# Side-chain swaps in a nanobody against a TetR-like protein

The target is a TetR-like C-terminal domain-containing protein from Micromonospora.

Target sequence: TAWRDYARRHPGRYPAAQRVPDPADPEHVAAGRRALDTVYAILRGYGLTGDAAVDAARLFRSAVHGFITLEAAGGFGLPRGIDRSFDQLVAALDTAYRDWRS

Starting nanobody, numbered sequentially: QVQLVETGGGLVQAGGSLRLSCVASGGTDIILRVGWFRQAPGKERDFVAGILVLFGITYYQDSVKGRFTISRDNAKNTVYLQMNSLKPEDTAVYYCKALAVRLYPGVRPYHVWGRGTLVTVSS

Structure prediction before any mutation:
Amino acid sequence: TAWRDYARRHPGRYPAAQRVPDPADPEHVAAGRRALDTVYAILRGYGLTGDAAVDAARLFRSAVHGFITLEAAGGFGLPRGIDRSFDQLVAALDTAYRDWRS
Amino acid sequence: QVQLVETGGGLVQAGGSLRLSCVASGGTDIILRVGWFRQAPGKERDFVAGILVLFGITYYQDSVKGRFTISRDNAKNTVYLQMNSLKPEDTAVYYCKALAVRLYPGVRPYHVWGRGTLVTVSS
């Protein structure tokens, strides 16, 4: 659509790290489904299934969403590399999932 | 384990363009994020641009915003860095880095680096 094309050509009009997805776009829906399937595959590897997987997936989505939202709004104002902070987020999730109420 | 190979480096005049490629191979591990980093002589390796592969979200160091674009081609298992309006201060060895997840024999997130490709921007 014109808004997606505009955002891609003028990244300064949107936060530089974030695009606004078109929820009606079939590729956006398909990409979201693939991402969710990937998350559940990872969680299954930790032994998390059923209700535990739902809670764990919500943790993953909340943490990543929070990171993306804060990055887009310029919320990482301290002199610390954004890439390094994402690495620590993943490390924390790994610990949580490994120790998830066995 | 995922292996990364960078290509596309070379010598270019200021104002010119280059496209770097980071090709991932070597398994079925899940790649969560790919980043480009660069190291100029006598300096530390600095972040340039990153992409959260699952979500297609990109982010950039301020000094390259508007000039560099990171993108991916999942069919070729490749992440690109399109570098436009190059300046002599962009001269560096460019490295790609992946944050990947091994699922078997046990789940382990890990990092892997490519060997680097030299970009030289002459004035």

All structures and effects described here are computed, and none has been confirmed by experiment.

## Round 1: Tyr59Asp and His111Asn

The binder's Tyr59, in CDR2, grazes target Glu71, Ile82 and Asp83, while His111, in CDR3, rests against target Asp87. Predicted affinity rises with these swaps, and the variant becomes the baseline.

Asn111 hydrogen-bonds to Asp87. The pose moves, and binder Arg33 loses its salt bridge to that aspartate. The new hydrogen bond may outweigh an awkward pairing of negative charges, Asp59 against Glu71, but neither swap is tested alone.

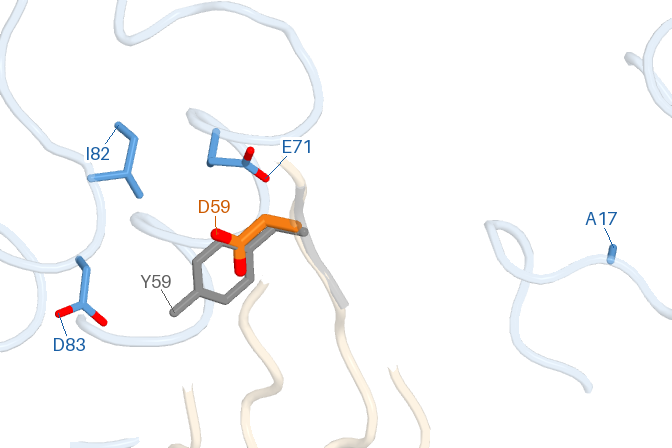
Tyr59Asp near target Glu71, Ile82 and Asp83, with the old side chain gray, the new one orange and target residues blue. Dashes in these pictures mark polar contacts in a single prediction; a bond that most other predictions lack is treated as absent in the text.

## Round 2: Ile57Val and Asn111Tyr

Binder Ile57, in CDR2, packs against target Ile68, and Asn111 bonds to target Asp87. The variant is far inferior by the score, so the baseline stays.

In a shifted pose, Val57 still meets Ile68 and Tyr111 still bonds to Asp87. These contacts do not explain the drop.

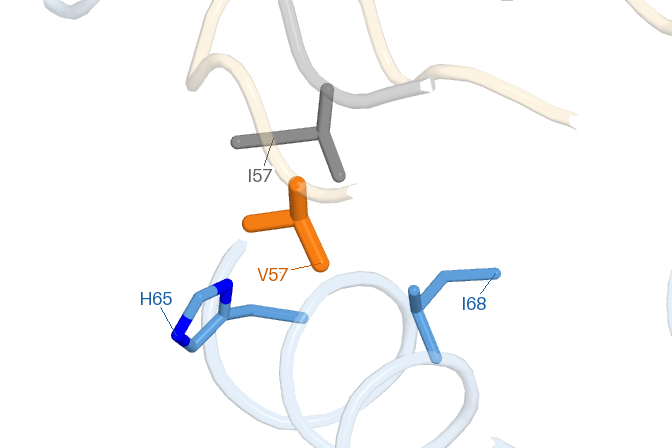
Ile57Val beside target His65 and Ile68.

## Round 3: Leu54Gln and Asn111His

Binder Leu54, in CDR2, lies against target Thr38, while the second swap returns the Asp87 partner to histidine. The pair is expected to reduce affinity sharply and is dropped.

The binder moves, with Gln54 hydrogen-bonding to Thr38 and His111 to Asp87. A polar amide may suit the largely nonpolar surface around Thr38 poorly, though undoing a round 1 swap could also contribute.

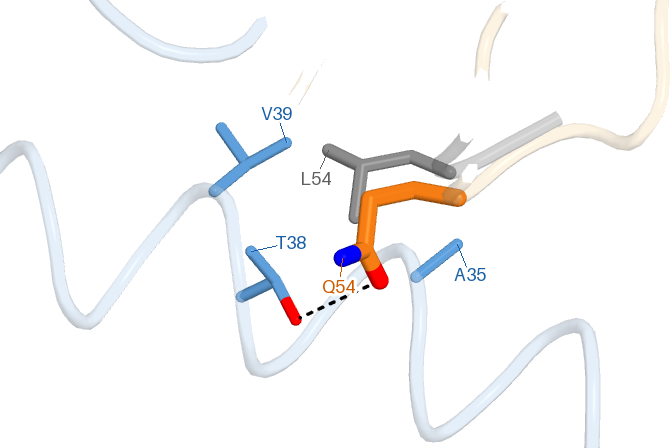
Leu54Gln among target Ala35, Thr38 and Val39.

## Round 4: Leu52Ser and Pro109Gly

Binder Leu52, in CDR2, covers target Ile68 and Phe86, and Pro109, in CDR3, sits on target Val90 and Asp94. Predicted affinity falls steeply, leaving the baseline in place.

No reliable binding arrangement emerges. Both swaps remove nonpolar surface, and glycine may also loosen a loop that proline stiffens.

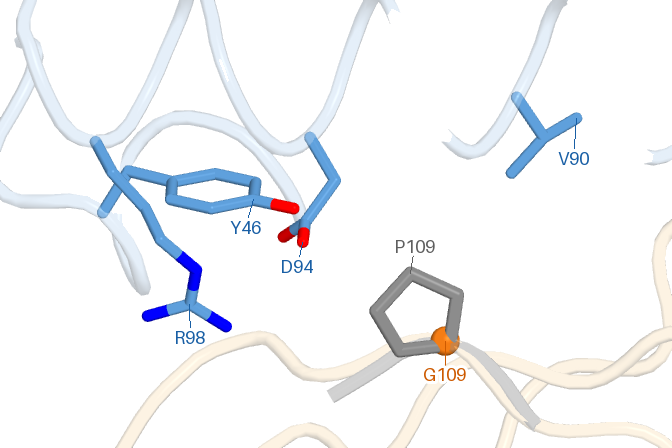
Pro109Gly overlaid on the baseline pose, near target Tyr46, Val90, Asp94 and Arg98.

## Round 5: Leu99Tyr and Leu103Tyr

In the binder's CDR3, Leu99 contacts target Phe86 and Val90, and Leu103 contacts target Ile42. This variant scores far below the baseline and is discarded.

It cannot be placed on the target with confidence. One or both rings may be too bulky for spaces that fit leucine.

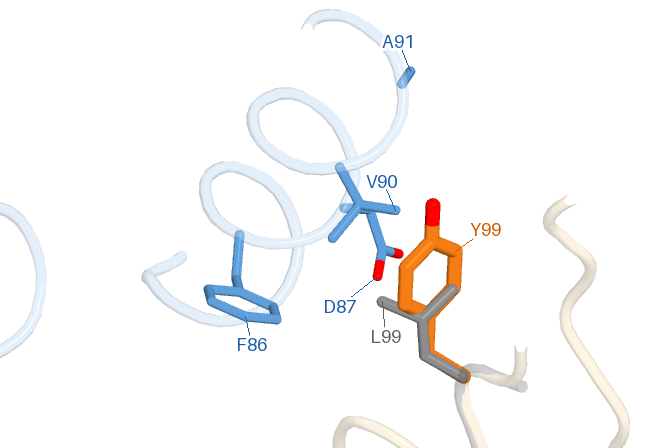
Leu99Tyr overlaid on the baseline pose, near target Phe86, Asp87, Val90 and Ala91.

## Round 6: Asp59Glu and Leu99Tyr

Binder Asp59 sits against the like-charged target Glu71, and Leu99 against target Phe86 and Val90. A large fall in predicted affinity rules the pair out.

The pose is again uncertain. Tyr99 is shared with round 5, which casts suspicion on it, although Glu59 also preserves the likely repulsion.

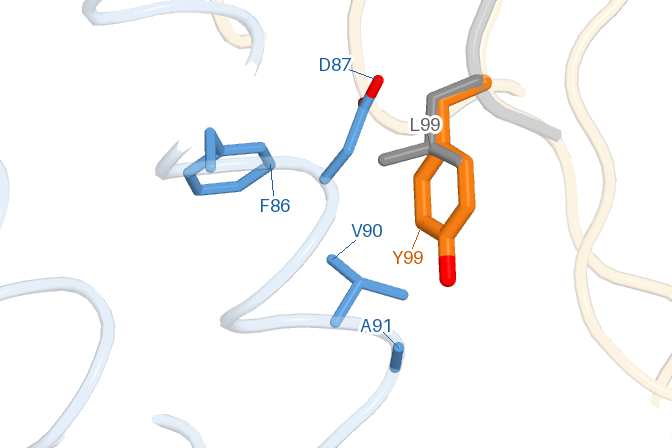
Leu99Tyr laid onto the baseline pose, beside target Phe86, Asp87, Val90 and Ala91.

## Round 7: Ile57Phe and Leu99Trp

Aromatics replace binder Ile57, which touches target Ile68, and Leu99, which touches target Phe86 and Val90. The result is greatly inferior by the score and is set aside.

No dependable pose is found. Every variant with a ring at position 99 behaves this way, suggesting limited room, but each carries a second swap.

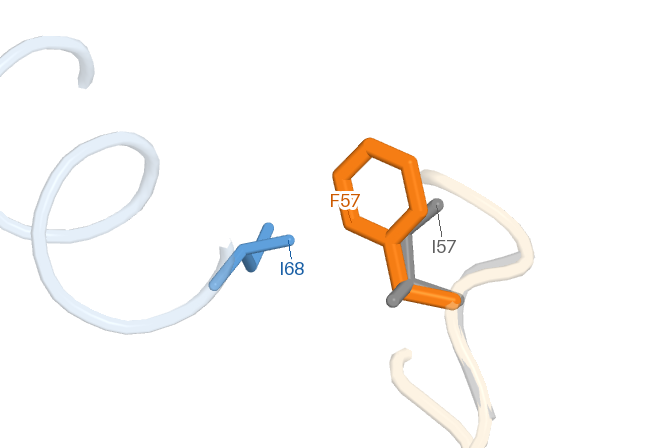
Ile57Phe overlaid on the baseline pose, next to target Ile68.

## Round 8: Leu52Tyr and Asp59Asn

Binder Leu52 rests on target Ile68 and Phe86, while Asp59 faces target Glu71. These swaps are expected to enhance affinity, and both join Asn111 in the new baseline.

Tyr52 keeps leucine's contacts and also packs against and hydrogen-bonds to Glu71. Asn59 bonds to Glu71 too. Tyrosine plausibly suits this boundary between nonpolar and acidic surface, while asparagine relieves repulsion; their shares cannot be separated. As the pose adjusts, binder Leu54 gains target Phe60, binder Phe55 trades Phe60 for Ile68, and framework Phe47 leaves target Asp83.

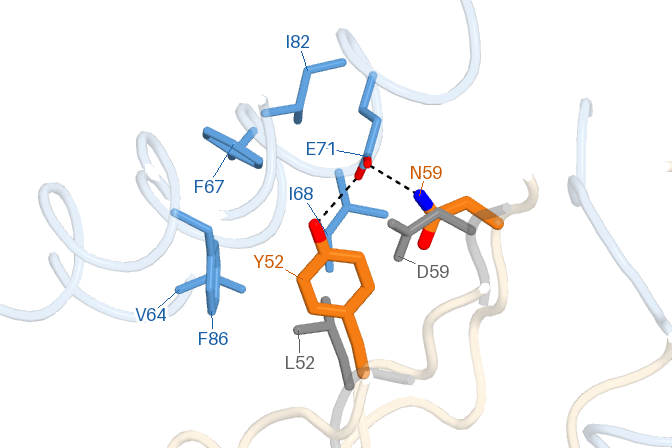
Leu52Tyr and Asp59Asn near target Val64, Phe67, Ile68, Glu71, Ile82 and Phe86.

## Round 9: Tyr52Arg and Ile57Val

Binder Tyr52 spans target Ile68, Glu71 and Phe86, and Ile57 also leans on Ile68. Predicted affinity falls substantially, so neither swap is kept.

Arg52 forms a salt bridge with Glu71 and packs against target Phe67, Ile68 and Phe86 in an altered pose. Val57 retains Ile68. Burying a charge among nonpolar residues may be costly, but Val57 also appears in round 2 and could be responsible.

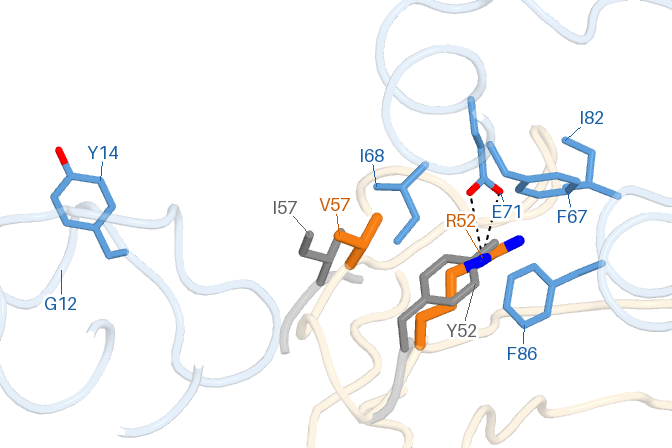
Tyr52Arg and Ile57Val near target Phe67, Ile68, Glu71 and Phe86.

## Round 10: Arg33Thr and Ile57Thr

Binder Arg33, in CDR1, makes a salt bridge with target Asp83 and lies along target Phe86; Ile57 meets target Ile68. By the score the variant is far inferior, and the baseline stands.

The complex has no trustworthy pose. Threonine lacks arginine's reach and charge, and is more polar than isoleucine, so either swap could hurt.

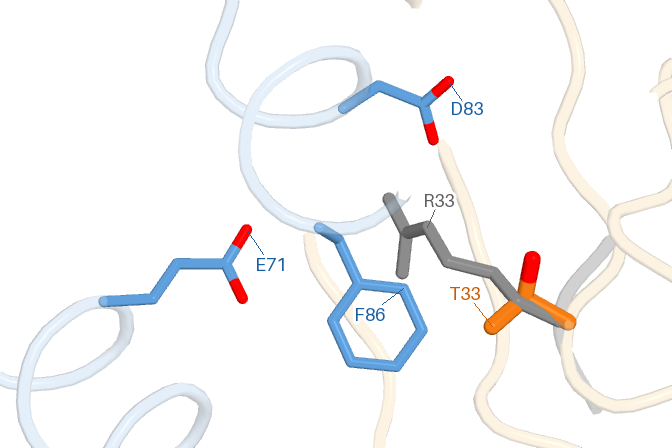
Arg33Thr overlaid on the baseline pose, near target Glu71, Asp83 and Phe86.

## Round 11: Ile51Asp and Val107Ile

Binder Ile51, in CDR2, has no consistent target contact, while Val107, in CDR3, sits on target Gly45 and Tyr46. Predicted affinity is essentially unchanged, and the swaps are not carried forward.

Asp51 likewise finds no steady partner. The pose shifts, and Ile107 keeps valine's contacts, adding target Ile42 and a backbone hydrogen bond to target Arg98. Both swaps may be tolerated, or their effects may cancel.

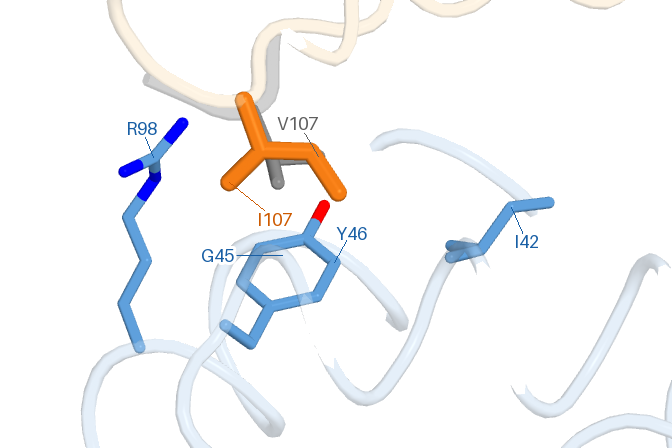
Val107Ile among target Ile42, Gly45, Tyr46 and Arg98.

## Round 12: Tyr52Ser and Leu54Val

Binder Tyr52 engages target Ile68, Glu71 and Phe86, and Leu54 reaches target Thr38 and Phe60. Shortening both is expected to reduce affinity greatly, and the variant is dropped.

Ser52 only brushes Ile68, and Val54 meets target Ala35 instead of leucine's partners. The binder moves, with its Leu32 leaving target Val90 and its Phe55 leaving Ile68. The smaller side chains probably leave this surface underfilled.

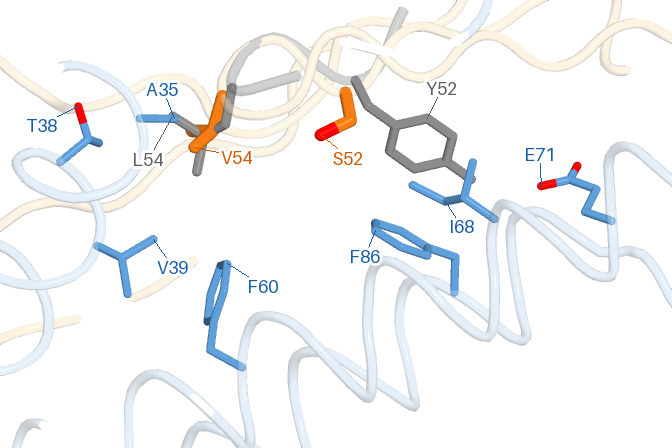
Leu54Val and Tyr52Ser near target Ala35, Thr38, Phe60, Ile68, Glu71 and Phe86.

## Round 13: Arg33Tyr and Phe55Gly

Binder Arg33 contacts target Asp83 and Phe86, while Phe55, in CDR2, covers target Val64 and Ile68. Predicted affinity falls a long way, so the baseline remains.

In the changed pose, Tyr33 keeps Phe86 but forms no salt bridge, and Gly55 merely skims target Arg19. Losing the charge pair, the ring's packing, or both could account for the result.

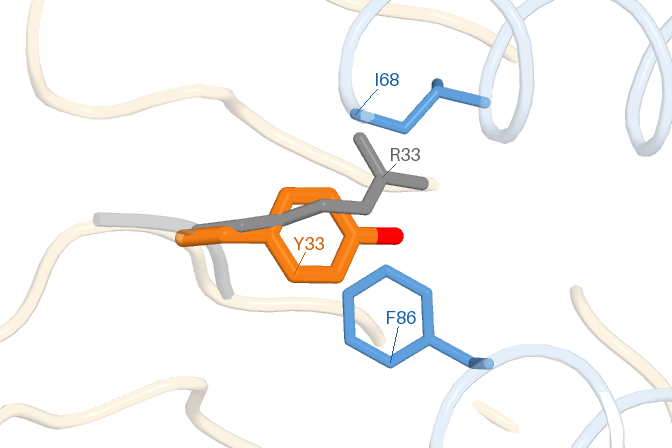
Arg33Tyr near target Ile68 and Phe86, with the old binder laid onto the new pose.

## Round 14: Leu54Ile and Lys97Tyr

Binder Leu54 touches target Thr38 and Phe60, and Lys97, in CDR3, forms salt bridges with target Asp83 and Asp87. The pair proves far inferior by the score and is discarded.

The pose shifts, Ile54 exchanges Thr38 for target Ala35, and Tyr97 has no stable partner. Leaving the aspartates without lysine's positive charge is a likely cost, though Ile54 may add to it.

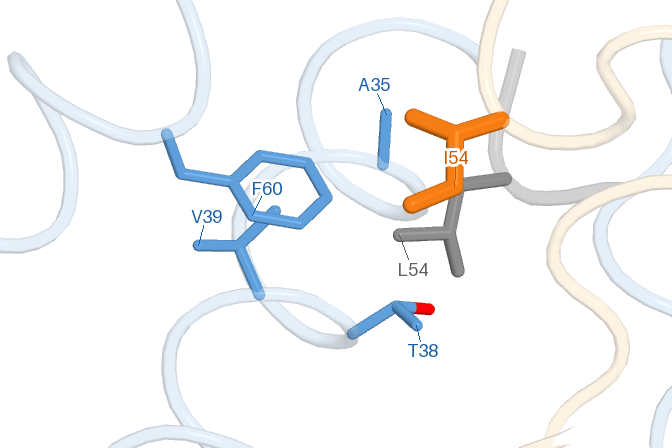
Leu54Ile among target Ala35, Thr38, Val39 and Phe60.

## Round 15: Leu54Ile and Val107Met

Binder Leu54 rests on target Thr38 and Phe60, and Val107 on target Gly45 and Tyr46. A large reduction in affinity is expected, and neither swap is adopted.

Here Ile54 meets target Ala35 and Thr38 but misses Phe60. Met107 gives up valine's packing, making only a backbone hydrogen bond to target Arg98, and the shifted pose brings binder Arg108 near that same positive residue. Lost packing and repulsion may both contribute.

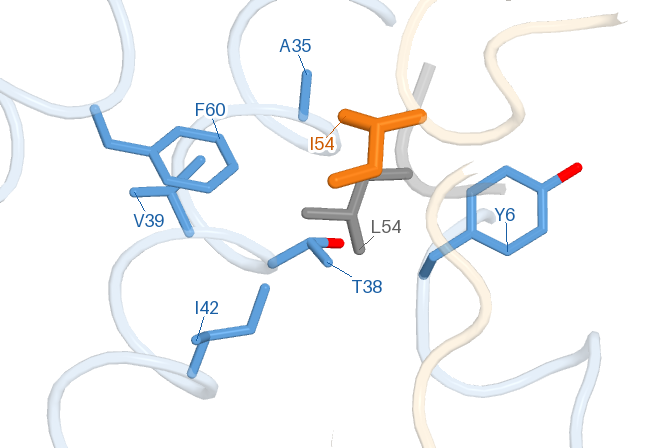
Leu54Ile near target Ala35, Thr38, Val39, Ile42 and Phe60.

## Round 16: Ile30Val and Tyr52Trp

Binder Ile30, in CDR1, lies across target Thr38 and Ile42, while Tyr52 contacts target Ile68 and Phe86 and bonds to target Glu71. Predicted affinity falls sharply, and the baseline is retained.

Val30 no longer reaches Ile42. Trp52 packs against target Val64, Ile68 and Phe86 but loses Glu71. The pose moves, with binder Leu32 leaving target Val90 and binder Phe55 trading Ile68 for target Phe60. Tryptophan's extra bulk may displace its neighbors, though the shorter Val30 could matter as much.

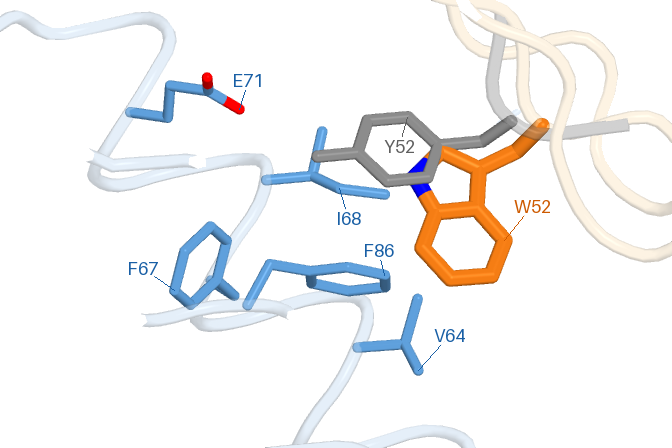
Tyr52Trp among target Val64, Phe67, Ile68, Glu71 and Phe86.

## What the target wants

The best design is the round 8 baseline, carrying Leu52Tyr, Tyr59Asn and His111Asn. Its interface is modelled with confidence, and its predicted affinity is far above the starting nanobody's.

Final sequence: QVQLVETGGGLVQAGGSLRLSCVASGGTDIILRVGWFRQAPGKERDFVAGIYVLFGITNYQDSVKGRFTISRDNAKNTVYLQMNSLKPEDTAVYYCKALAVRLYPGVRPYNVWGRGTLVTVSS

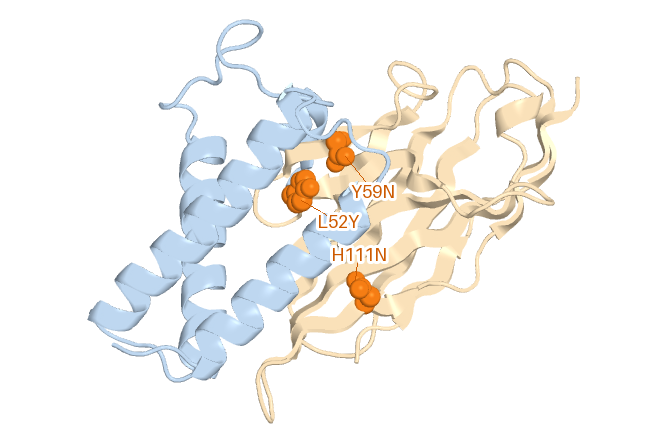
The final complex, with the target pale blue, the binder pale orange and side chains that differ from the start as orange spheres.

Because every swap comes paired with another, preferences at single positions are inferences. The predictions favor close nonpolar packing on the target's helices: binder Ile30, Val101 and Leu103 on target Ile42; binder Leu54 on target Thr38 and Phe60; binder Phe55 and Ile57 around target Ile68; and binder Leu32, Leu99 and Pro109 around target Val90. Binder position 107 appears to accept valine or isoleucine against target Gly45 and Tyr46.

They also favor positive charges and hydrogen-bond donors facing the target's acidic residues. Binder Arg33 and Lys97 pair with target Asp83, while Lys97 and Asn111 engage target Asp87. Target Glu71 is best served by binder Asn59 and Tyr52, whose ring also covers target Ile68 and Phe86.

The predictions argue against aromatics at binder position 99, shrinking the nonpolar contact residues, removing the charge at 33 or 97, and replacing Leu54 or Ile57, even with close relatives. A new hydrogen bond or salt bridge does not by itself ensure higher predicted affinity.